# Mutating a nanobody against a Mycobacteriales helix-turn-helix protein

The target is a helix-turn-helix domain-containing protein from Mycobacteriales: MTKHQTDTSAALDRIASSPTADVEDVAAVFGVGRSTGYAAVKAGEWPVIKVRGRVRIPTAWVREQLRLDVAEPAVAAG

The starting nanobody, numbered sequentially along its chain: QVQLAESGGGLVQAGGSLRLSCAASGRNYITAAEGWFRQAPGKERDFVAGIIVAPGLTYYADSVKGRFTITRDNYKNTLYLQMDSLKPEDTAVYYCKGLVFPDETFKLFYVWGQGTLVTVSS

Co-folded model of the target and the binder:
Amino acid sequence: MTKHQTDTSAALDRIASSPTADVEDVAAVFGVGRSTGYAAVKAGEWPVIKVRGRVRIPTAWVREQLRLDVAEPAVAAG
Amino acid sequence: QVQLAESGGGLVQAGGSLRLSCAASGRNYITAAEGWFRQAPGKERDFVAGIIVAPGLTYYADSVKGRFTITRDNYKNTLYLQMDSLKPEDTAVYYCKGLVFPDETFKLFYVWGQGTLVTVSS
């Protein structure tokens, strides 16, 4: 219900549904700006995966930081 | 730089209620997530409840769903845990945990409080 809930909620949904996420999505969910996210990547503070020259963040790491894994009882059973 | 301090623990009868507070002090940081954990005598520290601050998403361990409510006052930088319908098995030291970014380093790290004891007697 915040003024930015749609953007942050969409970012959270993408993080929950994909193995990697854009730096901007991770920054939004953490509550920091885009420039802060890229600074964190440049400093080596956020893990990255390069996919054809694009920087992506592993969403498993994001969920572990946010404890999203405690809400996922059986998805990996596929 | 950031420090967390829990308060509100004590002795309560089964079926009773307590509200825990976790006050964050320090400056120049952003909190991405916060949560409550507990450690019963002789057991490992277990997750209780958490909040992802920006989206406002809350989530709970199955054992406390419907009985405990996590909230955060973003103005006061204070995390709360309302514990209702308490049971003797809720007896534990309760810790708050924060995932924070200091402005200067952009390094993600966890901060733990010192803990507050909750004893639920039958």

All structures and binding outcomes here were computed, and none was tested experimentally.

## Design 1: Ala54Asp and Tyr59Phe

Both mutations were in the nanobody's CDR2. Ala54 had grazed target Thr8, Ala28, Val29 and Gly31, while Tyr59 had hydrogen-bonded to the backbone of target Leu66 and rested against Arg67. The design was predicted to bind far more weakly than the starting sequence, which remained the parent. No reliable pose emerged. Asp may have put a charge into a tight, largely nonpolar spot, and Phe lacks tyrosine's hydroxyl, but the two effects could not be separated.

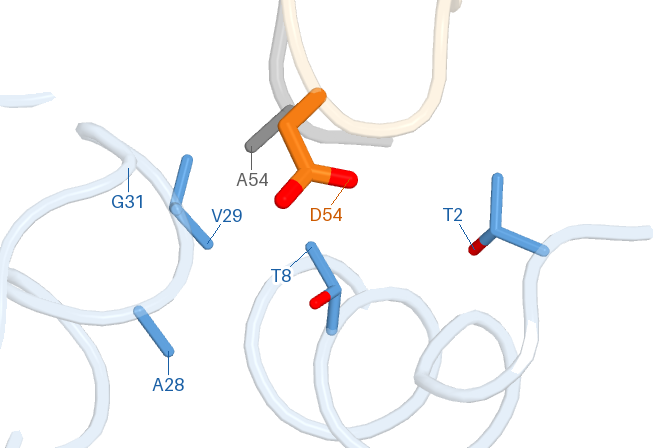
Ala54Asp laid onto the earlier design's pose near target Thr8, Ala28, Val29 and Gly31, with the old side chain gray, the new one orange and target residues blue. The close-ups each come from a single predicted structure, whose polar contacts are dashed; a bond that most other predictions lack is treated as absent in the text.

## Design 2: Ala54Val and Tyr59Asn

The same positions changed again, with Val replacing the lightly contacting Ala54 and Asn replacing the tyrosine beside target Leu66 and Arg67. The predicted effect was strongly negative, so the parent sequence stayed. Again the complex could not be modelled with confidence. Both designs enlarged residue 54, which suggests limited room there, although both also removed Tyr59.

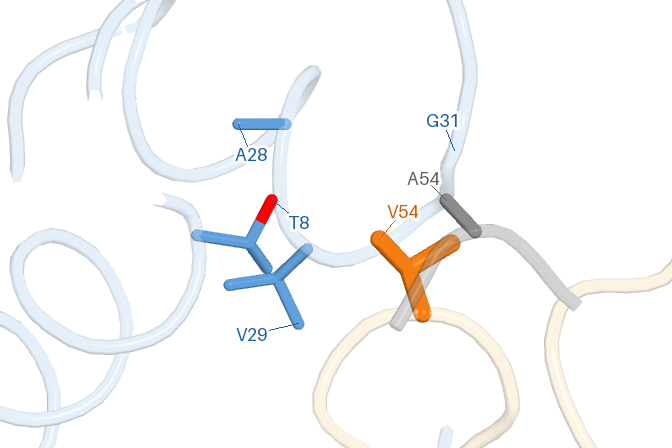
Ala54Val beside target Thr8, Ala28, Val29 and Gly31.

## Design 3: Glu104Asp

This mutation shortened an acidic CDR3 residue that had no consistent contact with the target. Predicted binding was essentially unchanged, and the parent sequence was retained. Asp104 found no lasting partner either, as might be expected when the same charge is kept away from the interface.

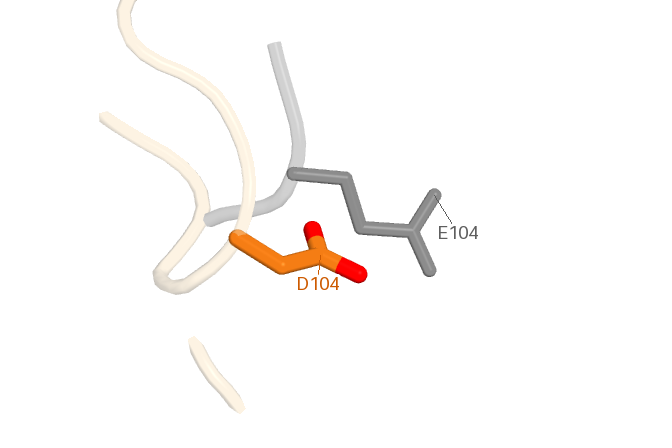
Glu104Asp, with no target residue near enough to draw.

## Design 4: Ile52Glu

Ile52 in CDR2 had nestled against target Leu12 and Leu66. With Glu in its place, the nanobody was predicted to bind more weakly, and the mutation was dropped. The model gave no trustworthy pose. Leucines cannot compensate a carboxylate for the water it loses on burial, so this patch probably needs a hydrophobic partner.

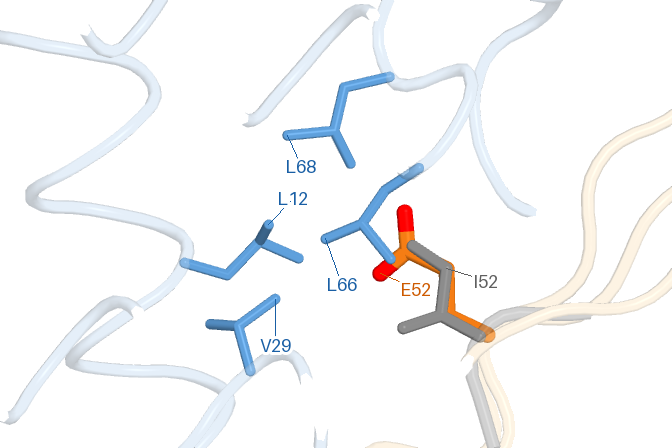
Ile52Glu among target Leu12, Val29, Leu66 and Leu68.

## Design 5: Leu57Tyr

Leu57, also in CDR2, had lain against target Leu12. The predicted effect of tyrosine was positive, making this design the new parent sequence. Tyr57 kept the Leu12 contact, and in CDR3 the nanobody's Leu99 gained one with target Leu66. The broader ring may have covered the leucine better and let the nanobody settle more snugly.

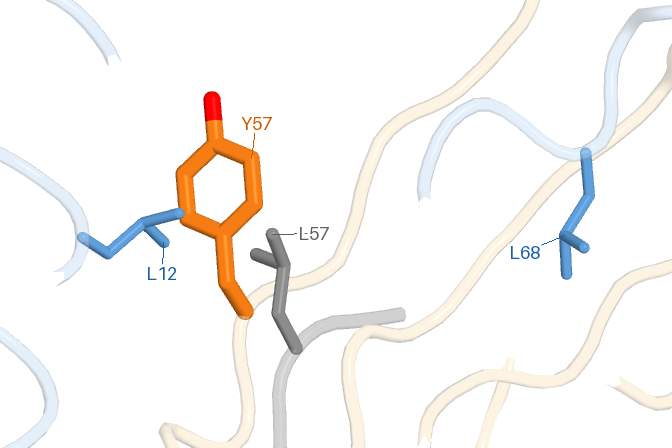
Leu57Tyr next to target Leu12 and Leu68.

## Design 6: Ala32Lys

In CDR1, Ala32 had sat against the ring of target Phe30. The lysine variant was predicted to bind much more weakly than the parent sequence and was discarded. It had no dependable pose to inspect, but a long, charged side chain was probably a poor fit where a compact, nonpolar one had met the ring.

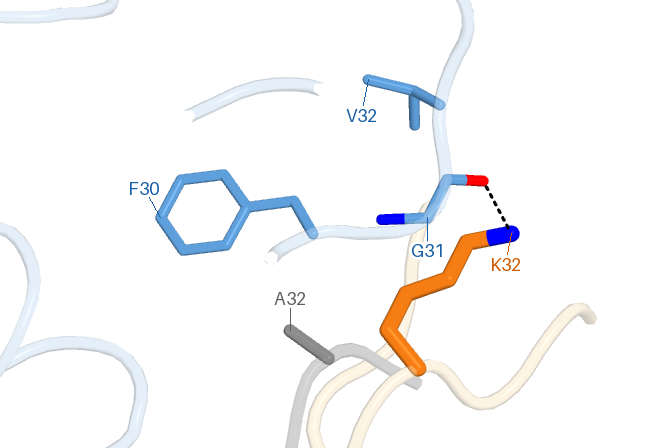
Ala32Lys near target Phe30, Gly31 and Val32.

## Design 7: Phe101Met and Phe106Tyr

Two CDR3 aromatics changed together. Phe101 had contacted target Phe30, Val32 and Trp46, and Phe106 had covered target Thr36, Ala39, Ala40 and Glu45. Tighter binding was predicted, and both mutations entered the parent sequence.

Met101 kept the same hydrophobic partners. Tyr106 retained its predecessor's contacts, reached target Ala43 and formed a hydrogen bond to Trp46 through the backbone. Flexible methionine may have adapted well to its cluster while tyrosine covered more of the alanine-rich helix face, though neither could be credited alone.

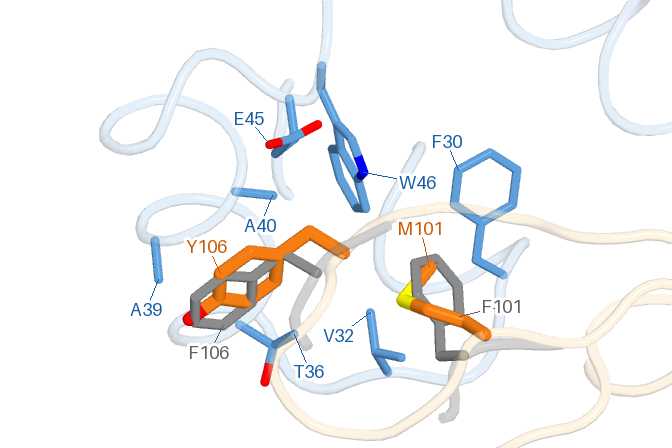
Phe106Tyr and Phe101Met with target Phe30, Val32, Thr36, Ala39, Ala40, Glu45 and Trp46.

## Design 8: Pro55His and Tyr59His

Pro55 in CDR2 had leaned on target Thr8 and Leu12. Tyr59, by this stage, only brushed target Leu66, Leu68 and Asp69. The pair had a negative predicted effect and was not carried forward.

His55 kept proline's contacts and also touched and hydrogen-bonded to target Ser9. However, His59 had no stable contact, and nanobody Tyr106 lost target Ala43. The new hydrogen bond apparently did not make up for these losses, or perhaps for giving up proline's rigidity.

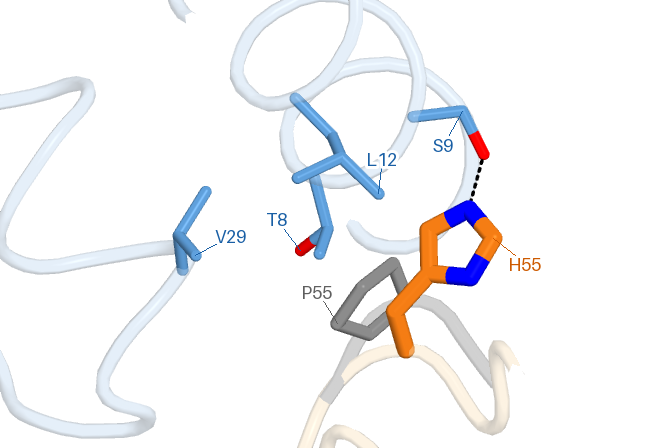
Pro55His alongside target Thr8, Ser9, Leu12 and Val29.

## Design 9: Glu104Asp

This CDR3 mutation was tried again on the updated parent sequence, where Glu104 still had no regular target partner. It made no appreciable difference to predicted binding and was left out. Asp104 stayed clear of the target too, suggesting that the length of this acid mattered little.

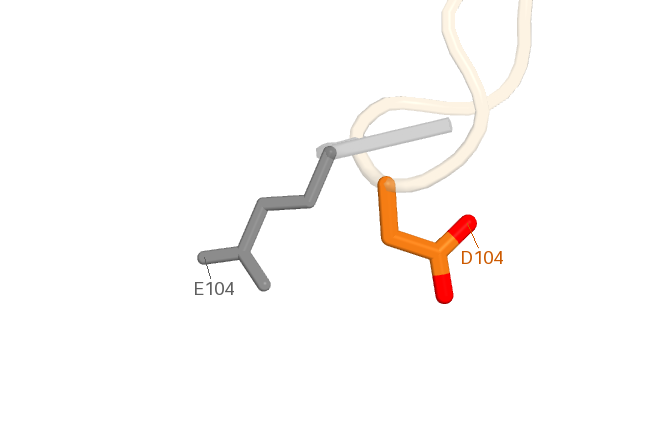
Glu104Asp, without any target residue close enough to show.

## Design 10: Ala32Pro and Tyr59Lys

Ala32 in CDR1 had been touching target Phe30, while Tyr59 in CDR2 skimmed target Leu66, Leu68 and Asp69. This design was predicted to bind more tightly and became the parent sequence.

Pro32 preserved the Phe30 contact, and Lys59 formed a salt bridge with target Asp69. Nanobody Tyr57 gained target Leu68, although Tyr106 lost its hydrogen bond to target Trp46. The charge pair is a plausible source of the gain, but proline, compact and nonpolar like alanine, may also have helped by stiffening CDR1.

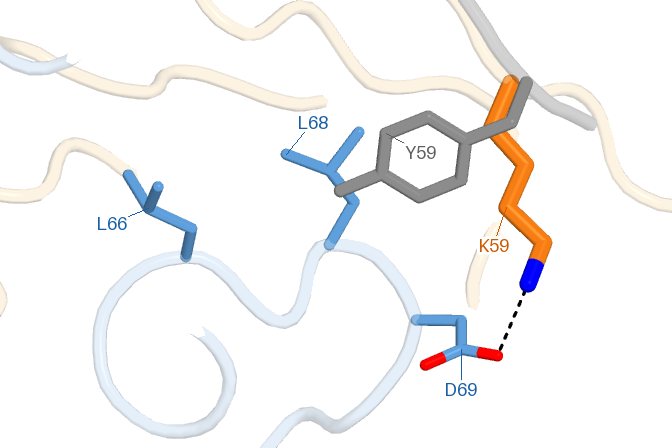
Tyr59Lys with target Leu66, Leu68 and Asp69.

## Design 11: Ile51Lys

Ile51, at the start of CDR2, had made only glancing contact with target Leu68. Predicted binding was far weaker with lysine, so the parent sequence stood. Lys51 still grazed Leu68 and nanobody Ala33 gained contact with it, but nanobody Ile52 and Tyr57 both lost their hold on that leucine. This isoleucine usually points into a nanobody's core, so replacing it may have unsettled the loop.

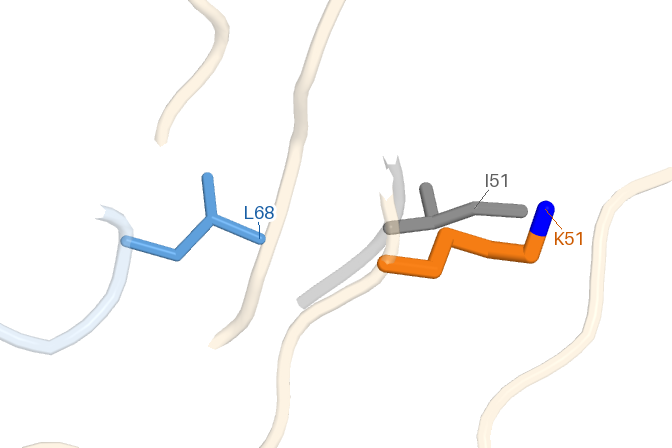
Ile51Lys near target Leu68.

## Design 12: Met101Asn and Tyr110Trp

In the parent's CDR3, Met101 had pressed against target Val32 and Trp46. Tyr110 had hydrogen-bonded to the backbone of target Gln65 and touched Pro73. The predicted effect was large and negative, and neither mutation was kept. No convincing pose was found. Asn put a short polar group at a hydrophobic site, and Trp exchanged a hydroxyl for extra bulk, so either could have been responsible.

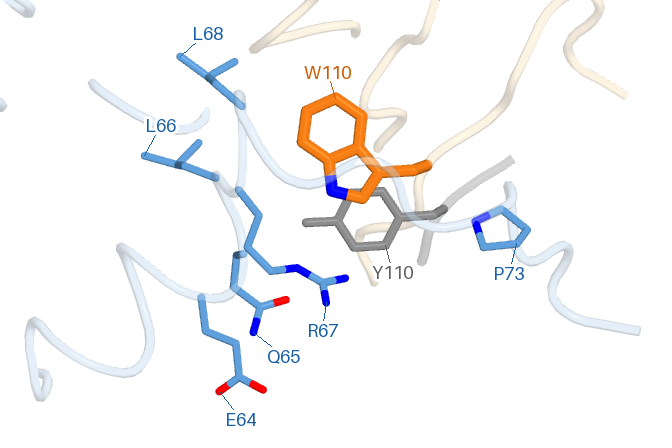
Tyr110Trp beside target Glu64, Gln65, Leu66, Arg67, Leu68 and Pro73.

## Design 13: Gly50Ile and Ile51Thr

These neighbors at the base of CDR2 had each just brushed target Leu68. The double mutant was predicted to bind much more weakly and was set aside. Ile50 did pack against Leu68, but Thr51 had no persistent contact, nanobody Ile52 lost Leu68, and framework Trp112 lost target Ala71. Bulk at position 50 may have displaced that stretch of the target. Alternatively, as suspected with lysine, losing Ile51 may have undermined the loop.

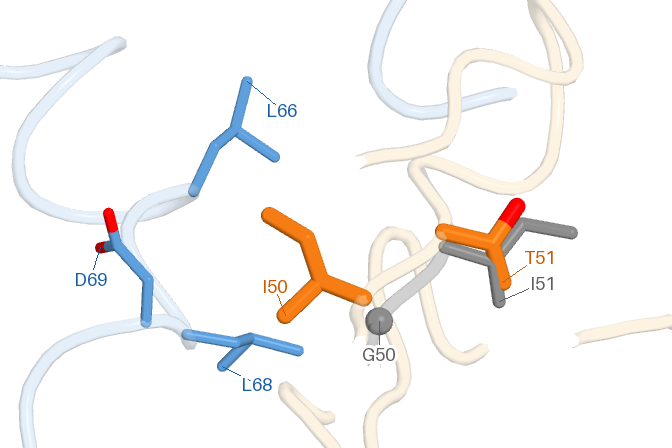
Gly50Ile and Ile51Thr with target Leu66, Leu68 and Asp69.

## Design 14: Asp103Leu

Asp103 in CDR3 had made no sustained contact with the target. Leucine had a positive predicted effect, and this design took over as the parent sequence. Leu103 lightly touched target Val32 and Thr36, while nanobody Ile30 picked up target Phe30. The direct contacts were modest, so removing a charge from the rim of a hydrophobic patch may have mattered as much as the added packing.

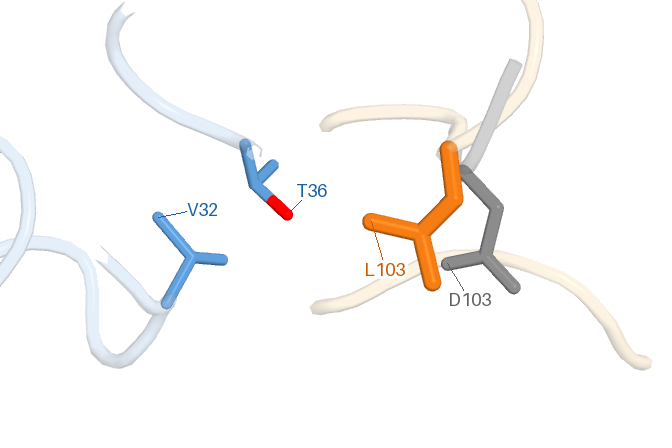
Asp103Leu near target Val32 and Thr36.

## Design 15: Pro32Phe and Ala33Leu

Both mutations enlarged CDR1 residues. Pro32 had rested on target Phe30, and Ala33 had marginal contact with target Leu66 and Leu68. Far weaker binding was predicted, leaving the parent sequence in place. The nanobody could not be placed reliably on the target. Since both replacements were hydrophobic, crowding is a likely explanation, consistent with the result for Lys32, though Leu33 may have contributed.

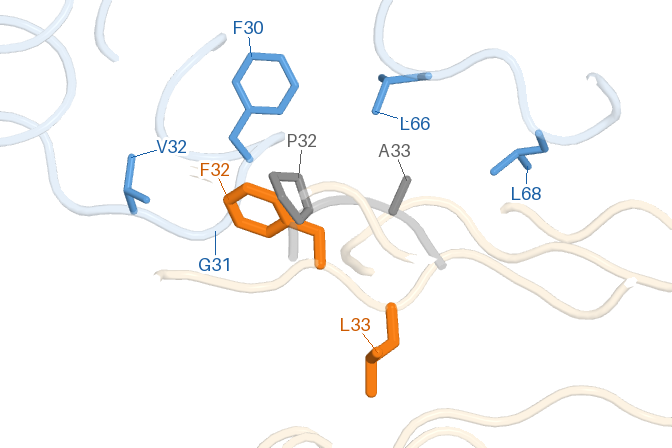
Pro32Phe and Ala33Leu with target Phe30, Gly31, Val32, Leu66 and Leu68.

## Design 16: Thr105Tyr

Thr105 in CDR3 had skirted target Ala43 and Glu45. The predicted effect of tyrosine was roughly neutral, and it was not adopted. Tyr105 only grazed Glu45, and nanobody Ile30 lost its contact with target Phe30. The larger ring seemed to find little to cover at this edge of the interface.

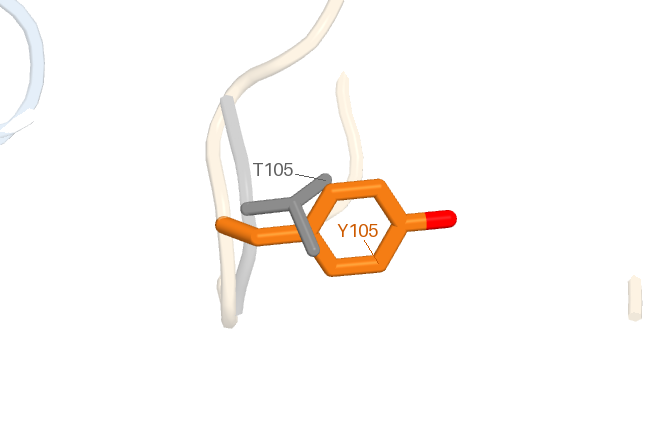
Thr105Tyr, with no target residue within drawing range.

## The final sequence and what the target wants

Design 14 was the best overall, carrying Ala32Pro, Leu57Tyr, Tyr59Lys, Phe101Met, Asp103Leu and Phe106Tyr. It had a confidently modelled interface and was predicted to bind far more tightly than the starting nanobody.

Its sequence: QVQLAESGGGLVQAGGSLRLSCAASGRNYITPAEGWFRQAPGKERDFVAGIIVAPGYTKYADSVKGRFTITRDNYKNTLYLQMDSLKPEDTAVYYCKGLVMPLETYKLFYVWGQGTLVTVSS

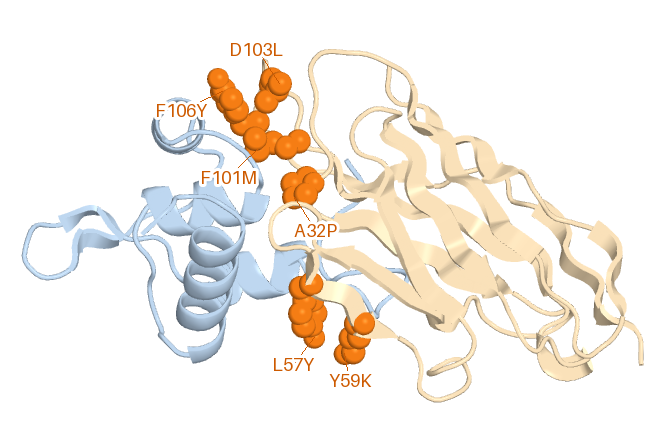
The final complex, with the target pale blue, the nanobody pale orange and side chains that differ from the start shown as orange spheres.

The predictions favor a largely hydrophobic binding surface. Around target Phe30, Val32 and Trp46, the nanobody used Ile30, a compact residue at 32 and nonpolar side chains at 101 and 108, with Leu preferred over Asp at 103. Its Tyr106 covered the target helix from Thr36 to Ala43. Target Leu12, Leu66 and Leu68 suited hydrophobic or aromatic CDR2 residues, supplied by Ile52, Pro55 and Tyr57.

The favored polar groups had specific partners: nanobody Lys59 paired with target Asp69, while Tyr110 and Lys97 hydrogen-bonded to the backbones of target Gln65 and Val70, respectively. Framework Phe37, Phe47 and Trp112 cradled the target from Leu68 to Ala71, although they and Lys97 were never mutated.

On the nanobody, the predictions argue against Lys at 32, Glu at 52 and replacing Ile51 with a polar residue. More tentatively, since these changes came in pairs, they disfavor added bulk at 32, 33, 50 and 54, His at 55, Asn at 101 and Trp at 110. The substitutions tried at 104 and 105 offered no predicted gain.